User: The target is Stage 0 sporulation protein F from Virgibacillus.

Target sequence: MAGRILIVDDQPGIRMLLTDVLADQGYEVITAQTGTEALEKIRMENFHLIILDYQLPLLSGKEILHKLEEEQFEIPAILMSGLVENIKRKEINYQYLKEVLGKPFSIHKVIELVAQIVSD

Starting nanobody, numbered sequentially: EVQLVESGGGLVQAGGSLRLSCAASGSISNFLISRWYRQAPGKQRELVASIYFDGYTRYVDSVKGRFTISRDNAENTLYLQMNSLKPEDTAVYYCWDLDGGDDVPDYWGQGTQVTVSS

Predicted structure:
């Protein structure tokens, strides 16, 4: 059963990379460039997983996850974080956050992590 | 601006080997994905092999065990080692590169002809 995944990152290369990797694994991949676009899609569509970058224009990944918690969404999420940010899971108020994934990330690890989360 | 130039194509007998190169010029800082595609006459371009920034590789089934993709990141050069070549490998081979540091996310080469005679 294929899952539907939202990728949120303002860098086009990262969106294309993750789309390529995950679509090859059989997932339906949808992208968003900003937190606002992401929230609009999450409110209008169903996703099995959201992968979002911490550093986004206007609304950070943390702020997006907080809004998802406030609106009582139950969508699993992965937050991507760079070395400078060094974000820990406990610093994020979203009960369905499954992992904080460091950048640069391993392609093999991303494939395994997503499969684990989407398989229930 | 990045330009990709393929080389190493030619005529080879079935069972032989060739090594294709794809040299990148210009400022490439953050390679993400590099690929080889091929296009036989009258057919659509098809993916042959991919290599990702961390060394992860993928191949189309018809070339697994015969072709090896590799990249020299210091020289921004992509390679395709082709062994046990078959007439059906005859095609124009193109390299493709995805860069994470630009507003133009991908680049294509002009192609190099590979002809495998029986």
């Amino acid at each position: 059963m294929a899952g539907r995944i939202l990728i949120v990152d303002d860098q086009p290369g990262i969106r294309m990379l993750l789309t390529d990797v995950l679509a090859d694994q059989g997932y339906e991949v949808i992208t968003a460039q900003t937190g606002t676009e992401a929230l609009e899609k999450i409110r209008m569509e169903n996703f099995h997983l959201i992968i979002l970058d911490y550093q986004l224009p206007l609304l950070s990944g943390k702020e997006i996850l907080h809004k998802l918690e406030e609106e009582q969404f139950e969508i699993p999420a992965i937050l991507m974080s760079g070395l400078v940010e060094n974000i820990k899971r406990k610093e994020i108020n979203y009960q369905y956050l499954k992992e904080v994934l460091g950048k640069p990330f391993s392609i093999h690890k991303v494939i395994e992590l997503v499969a684990q989360i989407v398989s229930d | 601006e990045v330009q990709l130039v393929e080389s190493g194509g030619g005529l080879v007998q079935a069972g032989g080997s060739l090594r294709l190169s794809c040299a990148a010029s210009g400022s490439i800082s953050n390679f993400l994905i590099s690929r080889w595609y091929r296009q036989a006459p009258g057919k659509q371009r098809e993916l042959v092999a991919s290599i990702y920034f961390d060394g992860y590789t993928r191949y189309v089934d018809s070339v697994k065990g015969r072709f090896t993709i590799s990249r020299d990141n210091a020289e921004n050069t992509l390679y395709l080692q082709m062994n046990s070549l078959k007439p059906e490998d005859t095609a124009v081979y193109y390299c493709w590169d995805l860069d994470g540091g630009d507003d133009v996310p991908d680049y294509w080469g002009q192609g190099t002809q590979v002809t495998v005679s029986s």

All structures and outcomes here are computed predictions, not measurements.

Does binding survive mutating the binder's isoleucine 33 to leucine and tyrosine 52 to isoleucine?

Advisor: No, it is predicted to weaken sharply. In the starting binder, Ile33 rests against target Leu17 and Asp20, while Tyr52 touches target Leu17, Val21 and Ile107 and hydrogen-bonds to Asp20. The variant has no reliable pose. Isoleucine cannot make that hydrogen bond, though either mutation could be responsible.

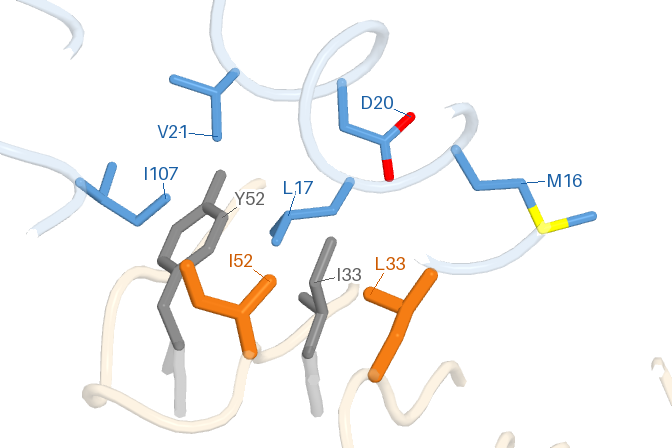
Tyrosine 52 to isoleucine and isoleucine 33 to leucine, with old side chains gray, new ones orange, and target residues including Leu17 and Asp20 blue. In every panel, a dashed line is a polar contact in that particular model; a bond that most other predictions lack is treated as absent in the text.

User: Does mutating phenylalanine 53 to tyrosine and proline 105 to isoleucine leave binding intact?

Advisor: Yes, and predicted binding improves. Tyr53 keeps the ring's contacts with target Leu17 and Ile107 and adds a hydrogen bond to the backbone of target Phe105, a plausible source of the gain. Binder Ile105 gives up proline's contact with target Met16, which binder Val104 now touches. Both mutations carry forward into the parent sequence.

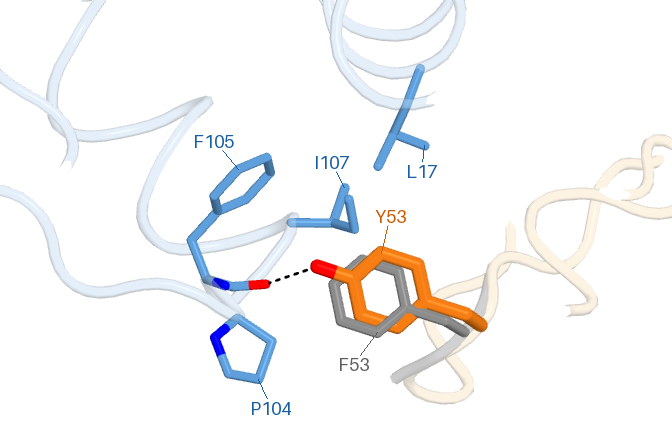
Phenylalanine 53 to tyrosine, beside target Leu17, Phe105 and Ile107.

User: With arginine 58 to tyrosine and valine 104 to isoleucine, does the binder become less sticky?

Advisor: Yes, far less sticky in the prediction, with no dependable pose. The parent's Arg58 forms a salt bridge with target Asp24, and its Val104 lies against target Pro12 and Met16. The lost charge or the altered shapes may spoil the fit.

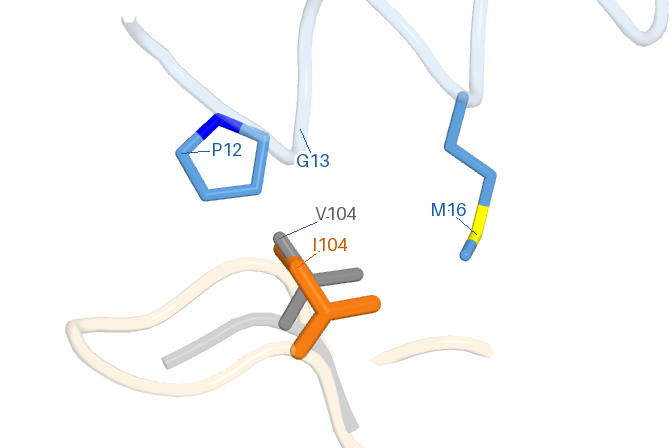
Valine 104 to isoleucine, near target Pro12, Gly13 and Met16.

User: Is tyrosine 52 to methionine, with aspartate 54 to tryptophan, likely to strengthen binding?

Advisor: No, it is expected to weaken it greatly. Binder Asp54 normally touches target Ile107 and hydrogen-bonds to its backbone. Tryptophan may be too large there, and methionine lacks Tyr52's hydroxyl for target Asp20, but the variant cannot be placed reliably.

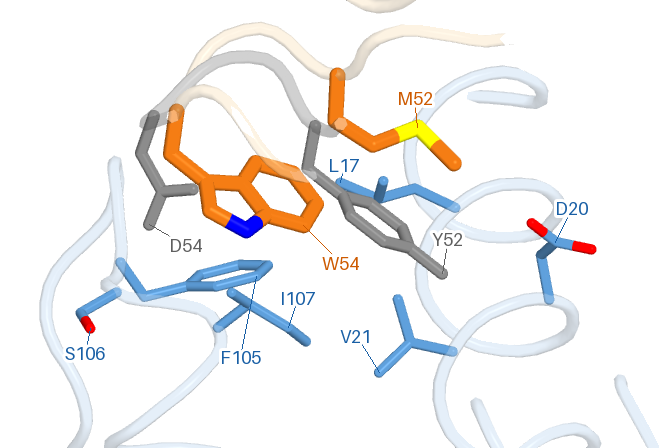
Aspartate 54 to tryptophan and tyrosine 52 to methionine, near target Asp20 and Ile107.

User: After tyrosine 53 to phenylalanine and arginine 58 to leucine, does the binder attach better?

Advisor: No, it is predicted to attach less well. Phe53 still meets target Leu17 and Ile107 but loses the hydrogen bond to target Phe105. Leu58 touches target Asp24 without the salt bridge. Two polar links go together, so their costs cannot be separated.

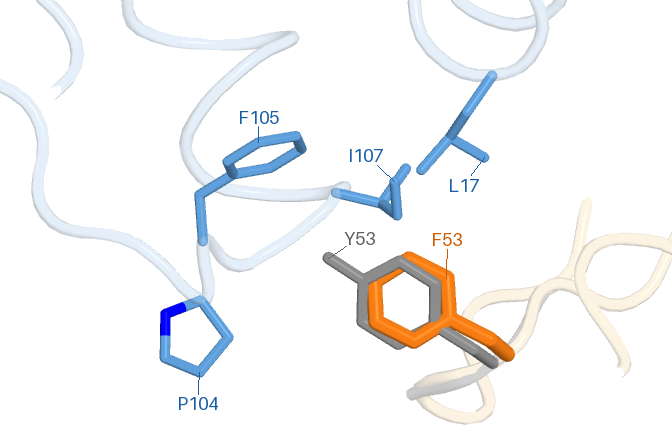
Tyrosine 53 to phenylalanine, beside target Leu17, Phe105 and Ile107.

User: Does binding survive tyrosine 53 to phenylalanine and aspartate 103 to isoleucine intact?

Advisor: No, modelled binding weakens. Binder position 103 has no consistent target contact before or after, while Phe53 again loses the bond to target Phe105. This points to the tyrosine hydroxyl being useful, although an indirect effect from position 103 remains possible.

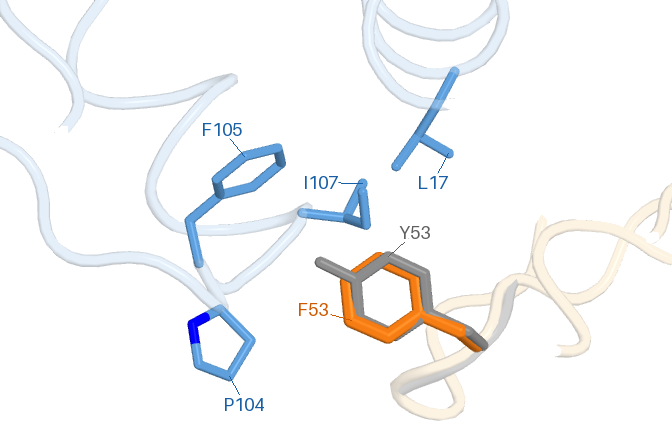
Tyrosine 53 to phenylalanine, with target Leu17, Pro104, Phe105 and Ile107.

User: Does mutating arginine 35 to serine and tyrosine 53 to isoleucine leave binding intact?

Advisor: No, it severely impairs predicted binding, and no clear pose emerges. Serine cannot replace binder Arg35's salt bridge with target Asp20, and isoleucine has no hydroxyl to offer the backbone of target Phe105. Both losses may contribute.

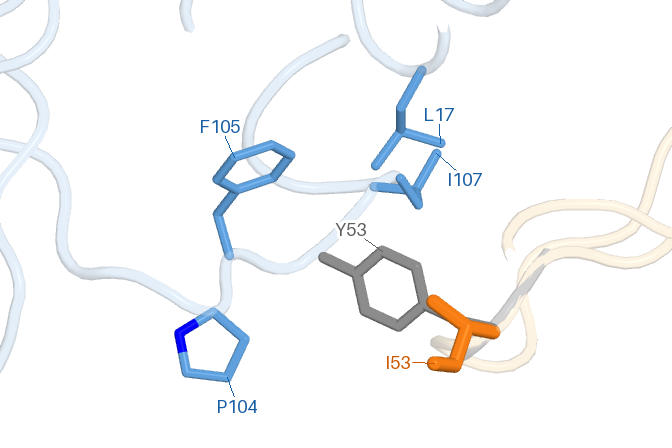
Tyrosine 53 to isoleucine, overlaid on the parent's pose near target Leu17 and Phe105.

User: With leucine 32 to phenylalanine and arginine 58 to isoleucine, does the binder become less sticky?

Advisor: No, it is predicted to become much stickier. Where Leu32 touches only target Gly13, Phe32 also reaches Ile14 and Leu17. Ile58 trades the salt bridge for packing along the target's helical Asp20, Val21 and Asp24.

Neighbors adjust too. Binder Ile33 and Trp96 pick up target Met16 as binder Leu98 loses its hold there, binder Tyr56 replaces Tyr52 against target Val21, and Ile33 leaves target Asp20. Broader nonpolar coverage of the helix probably helps, though neither mutation is tested alone. Both join the parent sequence.

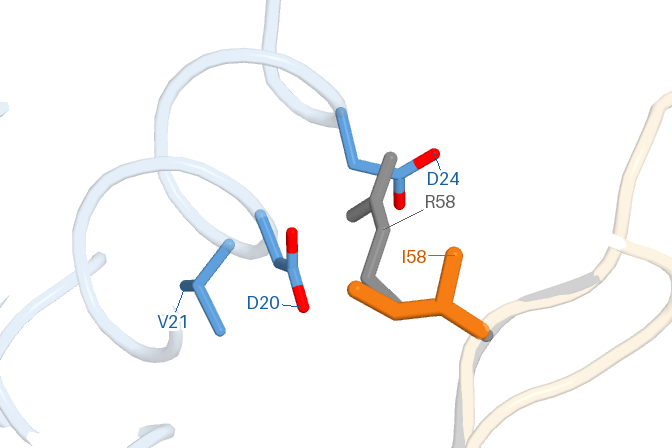
Arginine 58 to isoleucine beside target Asp20, Val21 and Asp24, with the old binder laid onto the new pose.

User: Is tyrosine 56 to phenylalanine, with leucine 98 to isoleucine, likely to strengthen binding?

Advisor: No, the prediction is about neutral. Phe56 touches the same target residues as Tyr56, namely Val21, Ile107, His108 and Ile111, suggesting that the ring matters more than the hydroxyl. Binder Leu98 only grazes target Gly13 and Met16, and Ile98 just brushes Met16. The parent sequence stays unchanged.

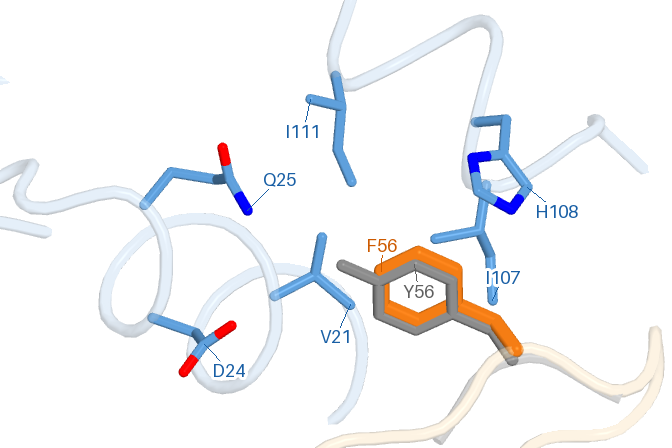
Tyrosine 56 to phenylalanine, among target Val21, Ile107, His108 and Ile111.

User: After phenylalanine 32 to arginine and tyrosine 52 to tryptophan, does the binder attach better?

Advisor: No, computed attachment is far poorer, with no trustworthy pose. Arginine brings a charge to where Phe32 covers target Gly13, Ile14 and Leu17, a nonpolar patch. Tryptophan may be too bulky to reproduce Tyr52's hydrogen bond with target Asp20.

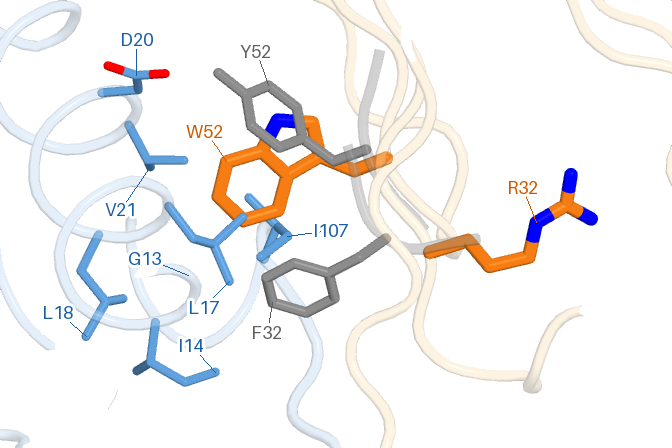
Tyrosine 52 to tryptophan and phenylalanine 32 to arginine, near target Ile14, Leu17 and Asp20.

User: Does binding survive tyrosine 52 to lysine and aspartate 54 to arginine intact?

Advisor: No, predicted binding drops steeply and the pose is uncertain. Lysine could in principle pair with target Asp20, but it lacks the ring that lies against target Leu17 and Ile107. Arginine is probably a poor substitute for Asp54 at the backbone of target Ile107.

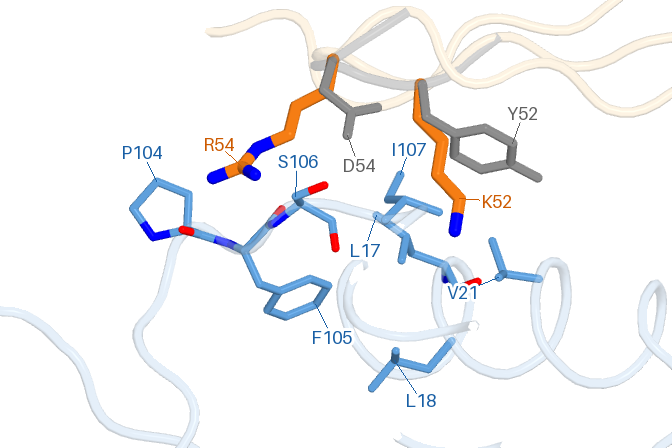
Tyrosine 52 to lysine and aspartate 54 to arginine, overlaid on the parent's pose near target Leu17 and Ile107.

User: Does mutating isoleucine 33 to valine and aspartate 54 to isoleucine leave binding intact?

Advisor: No, it badly impairs modelled binding, leaving no convincing pose. Valine shortens a side chain that reaches target Met16 and Leu17. Isoleucine's side chain cannot accept a hydrogen bond as aspartate's can, which may cost the link to target Ile107.

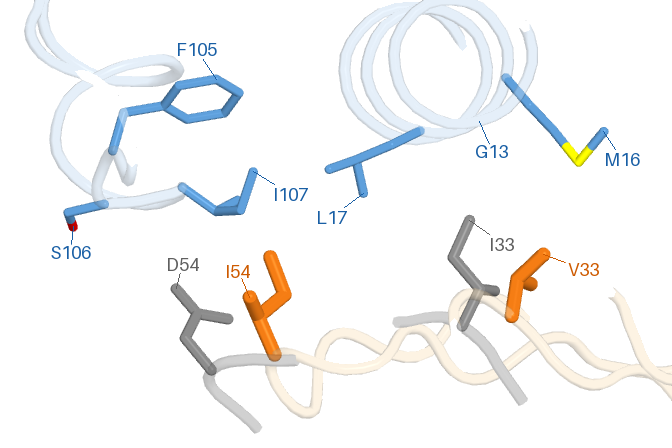
Aspartate 54 to isoleucine and isoleucine 33 to valine, near target Met16, Leu17 and Ile107.

User: With tyrosine 53 to tryptophan and isoleucine 58 to lysine, does the binder become less sticky?

Advisor: Yes, it is predicted to be much less sticky. Trp53 keeps the bond to target Phe105 and spreads over Ile14, Leu17, Pro104, Phe105 and Ile107. Lys58 forms a salt bridge with target Asp24 but gives up Asp20 and Val21. Meanwhile, target Val21 passes from binder Tyr56 to Tyr52, and target Met16 from binder Ile33 to Leu98. Losing Ile58's packing may matter, but the contacts do not readily explain so large a drop.

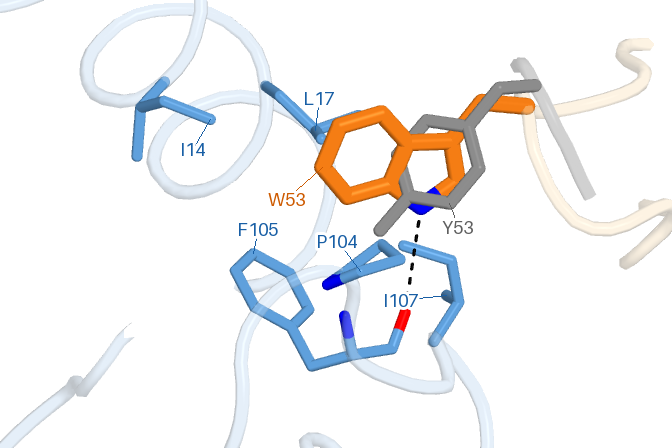
Tyrosine 53 to tryptophan, among target Ile14, Leu17, Pro104, Phe105 and Ile107.

User: Is tyrosine 56 to serine, with isoleucine 58 to lysine, likely to strengthen binding?

Advisor: No, much weaker binding is expected, and the pose is unresolved. Serine is probably too small to span target Val21, Ile107, His108 and Ile111 as Tyr56 does. Lysine also displaces Ile58 from the target helix, so serine cannot take all the blame.

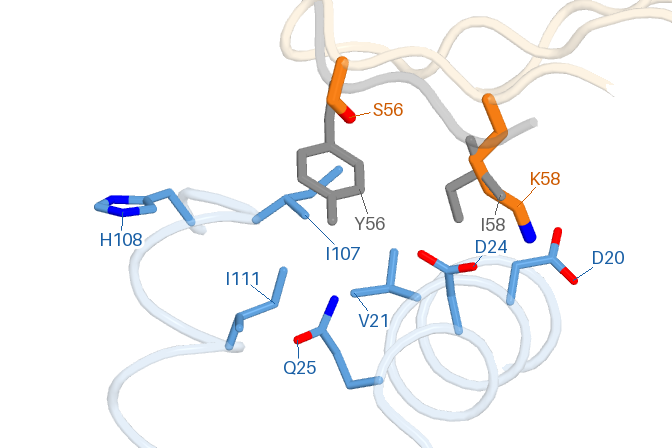
Tyrosine 56 to serine and isoleucine 58 to lysine, near target Val21, Asp24 and Ile111.

User: After aspartate 54 to isoleucine and leucine 98 to asparagine, does the binder attach better?

Advisor: No, it attaches far less well in the prediction, with no settled pose. Since binder Leu98 hardly reaches the target, losing Asp54's bond to target Ile107 seems the likelier cause, though asparagine could disturb the binder's own loop.

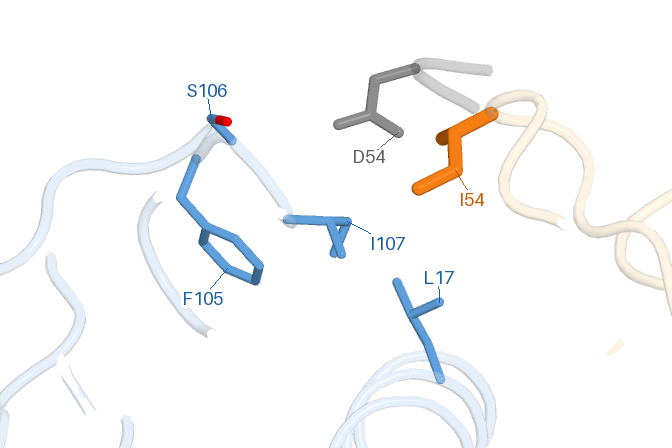
Aspartate 54 to isoleucine, beside target Phe105, Ser106 and Ile107.

User: Does binding survive tyrosine 53 to phenylalanine and tyrosine 56 to aspartate intact?

Advisor: No, computed binding weakens greatly, and the binder's placement is unclear. The hydroxyl that bonds to target Phe105 is gone, and a small charged group replaces the ring against target Val21, Ile107 and Ile111. Burying a carboxylate there would probably be costly.

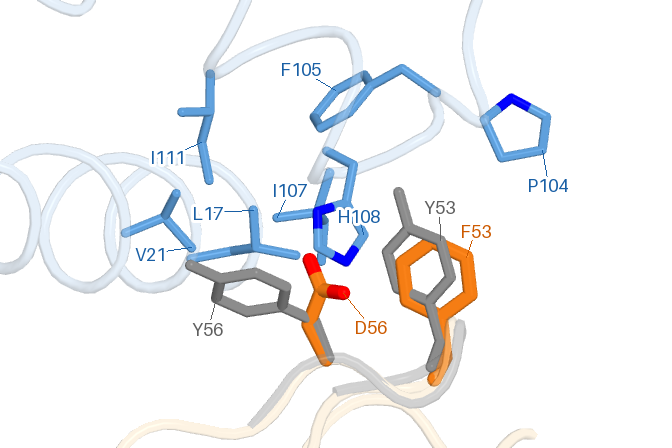
Tyrosine 56 to aspartate and tyrosine 53 to phenylalanine, overlaid on the parent's pose near target Val21, Phe105 and Ile107.

User: Does mutating arginine 35 to tyrosine and tyrosine 52 to aspartate leave binding intact?

Advisor: No, predicted binding is heavily impaired, and the pose changes. In the parent, both residues hold target Asp20, by a salt bridge and a hydrogen bond. Tyr35 instead bonds to the backbone of target Gly13 and touches Gly13 and Leu17, while Asp52 bonds to the backbone of target Ile107. These new links apparently do not compensate.

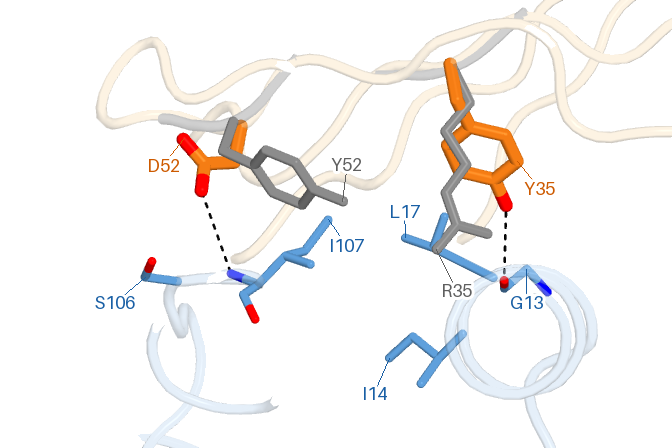
Tyrosine 52 to aspartate and arginine 35 to tyrosine near target Gly13, Leu17 and Ile107, with the old binder laid onto the new pose.

User: With isoleucine 33 to proline and aspartate 54 to arginine, does the binder become less sticky?

Advisor: Yes, far less sticky as modelled, with no reliable pose. Proline may distort the binder's backbone where Ile33 meets target Met16 and Leu17, and arginine puts a long hydrogen-bond donor in place of a short acceptor beside target Ile107.

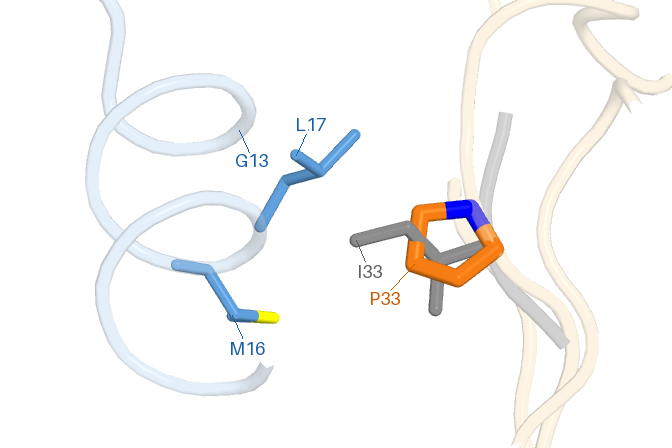
Isoleucine 33 to proline, overlaid on the parent's pose near target Gly13, Met16 and Leu17.

User: Is tyrosine 52 to arginine, with tyrosine 53 to arginine, likely to strengthen binding?

Advisor: No, it is predicted to weaken it severely, and no firm pose results. Both parent rings lean on target Leu17, with hydrogen bonds to target Asp20 and Phe105 respectively. Two adjacent, flexible, charged side chains probably suit this partly nonpolar surface poorly.

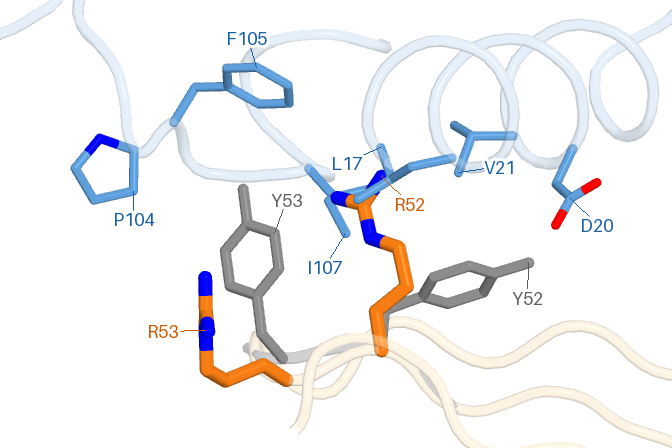
Tyrosine 52 to arginine and tyrosine 53 to arginine, overlaid on the parent's pose near target Leu17, Asp20 and Phe105.

User: Which design comes out best overall?

Advisor: The one combining leucine 32 to phenylalanine, phenylalanine 53 to tyrosine, arginine 58 to isoleucine and proline 105 to isoleucine. Its predicted binding is far better than the starting nanobody's, and its interface is modelled with confidence.

Final sequence: EVQLVESGGGLVQAGGSLRLSCAASGSISNFFISRWYRQAPGKQRELVASIYYDGYTIYVDSVKGRFTISRDNAENTLYLQMNSLKPEDTAVYYCWDLDGGDDVIDYWGQGTQVTVSS

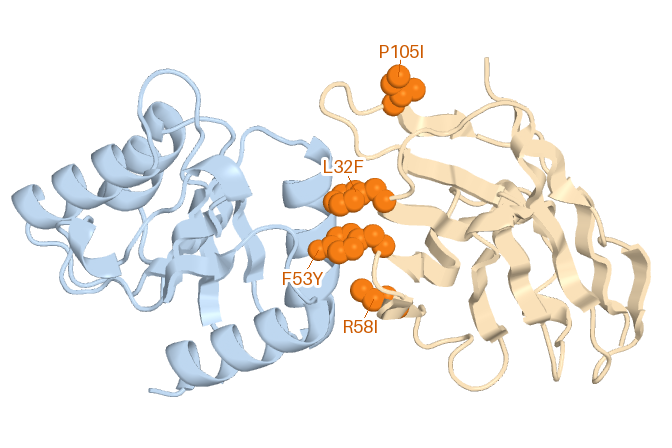
The final complex, with the target pale blue, the binder pale orange and side chains that differ from the start as orange spheres.

User: What does this target want from a binder?

Advisor: The predictions favor nonpolar coverage of the target's helical surface around Met16, Leu17 and Val21, extending to Ile107, mostly from CDR1 and CDR2. In the binder, that means aromatic Phe32, branched Ile33 and Ile58, and a ring at position 56, where tyrosine and phenylalanine both appear to serve. CDR3 plays a smaller part, with Trp96 on target Met16 and Val104 on target Pro12.

They also favor well-placed polar groups: binder Arg35 and Tyr52 for target Asp20, the Tyr53 hydroxyl for the backbone of target Phe105, and Asp54 for the backbone of target Ile107. A salt bridge to target Asp24 appears dispensable.

They disfavor replacing binder Arg35, Tyr52 or Asp54, removing the hydroxyl at position 53, or swapping the contact rings or Ile58 for charged side chains. Because every variant carries two mutations, these preferences for single positions remain inferences.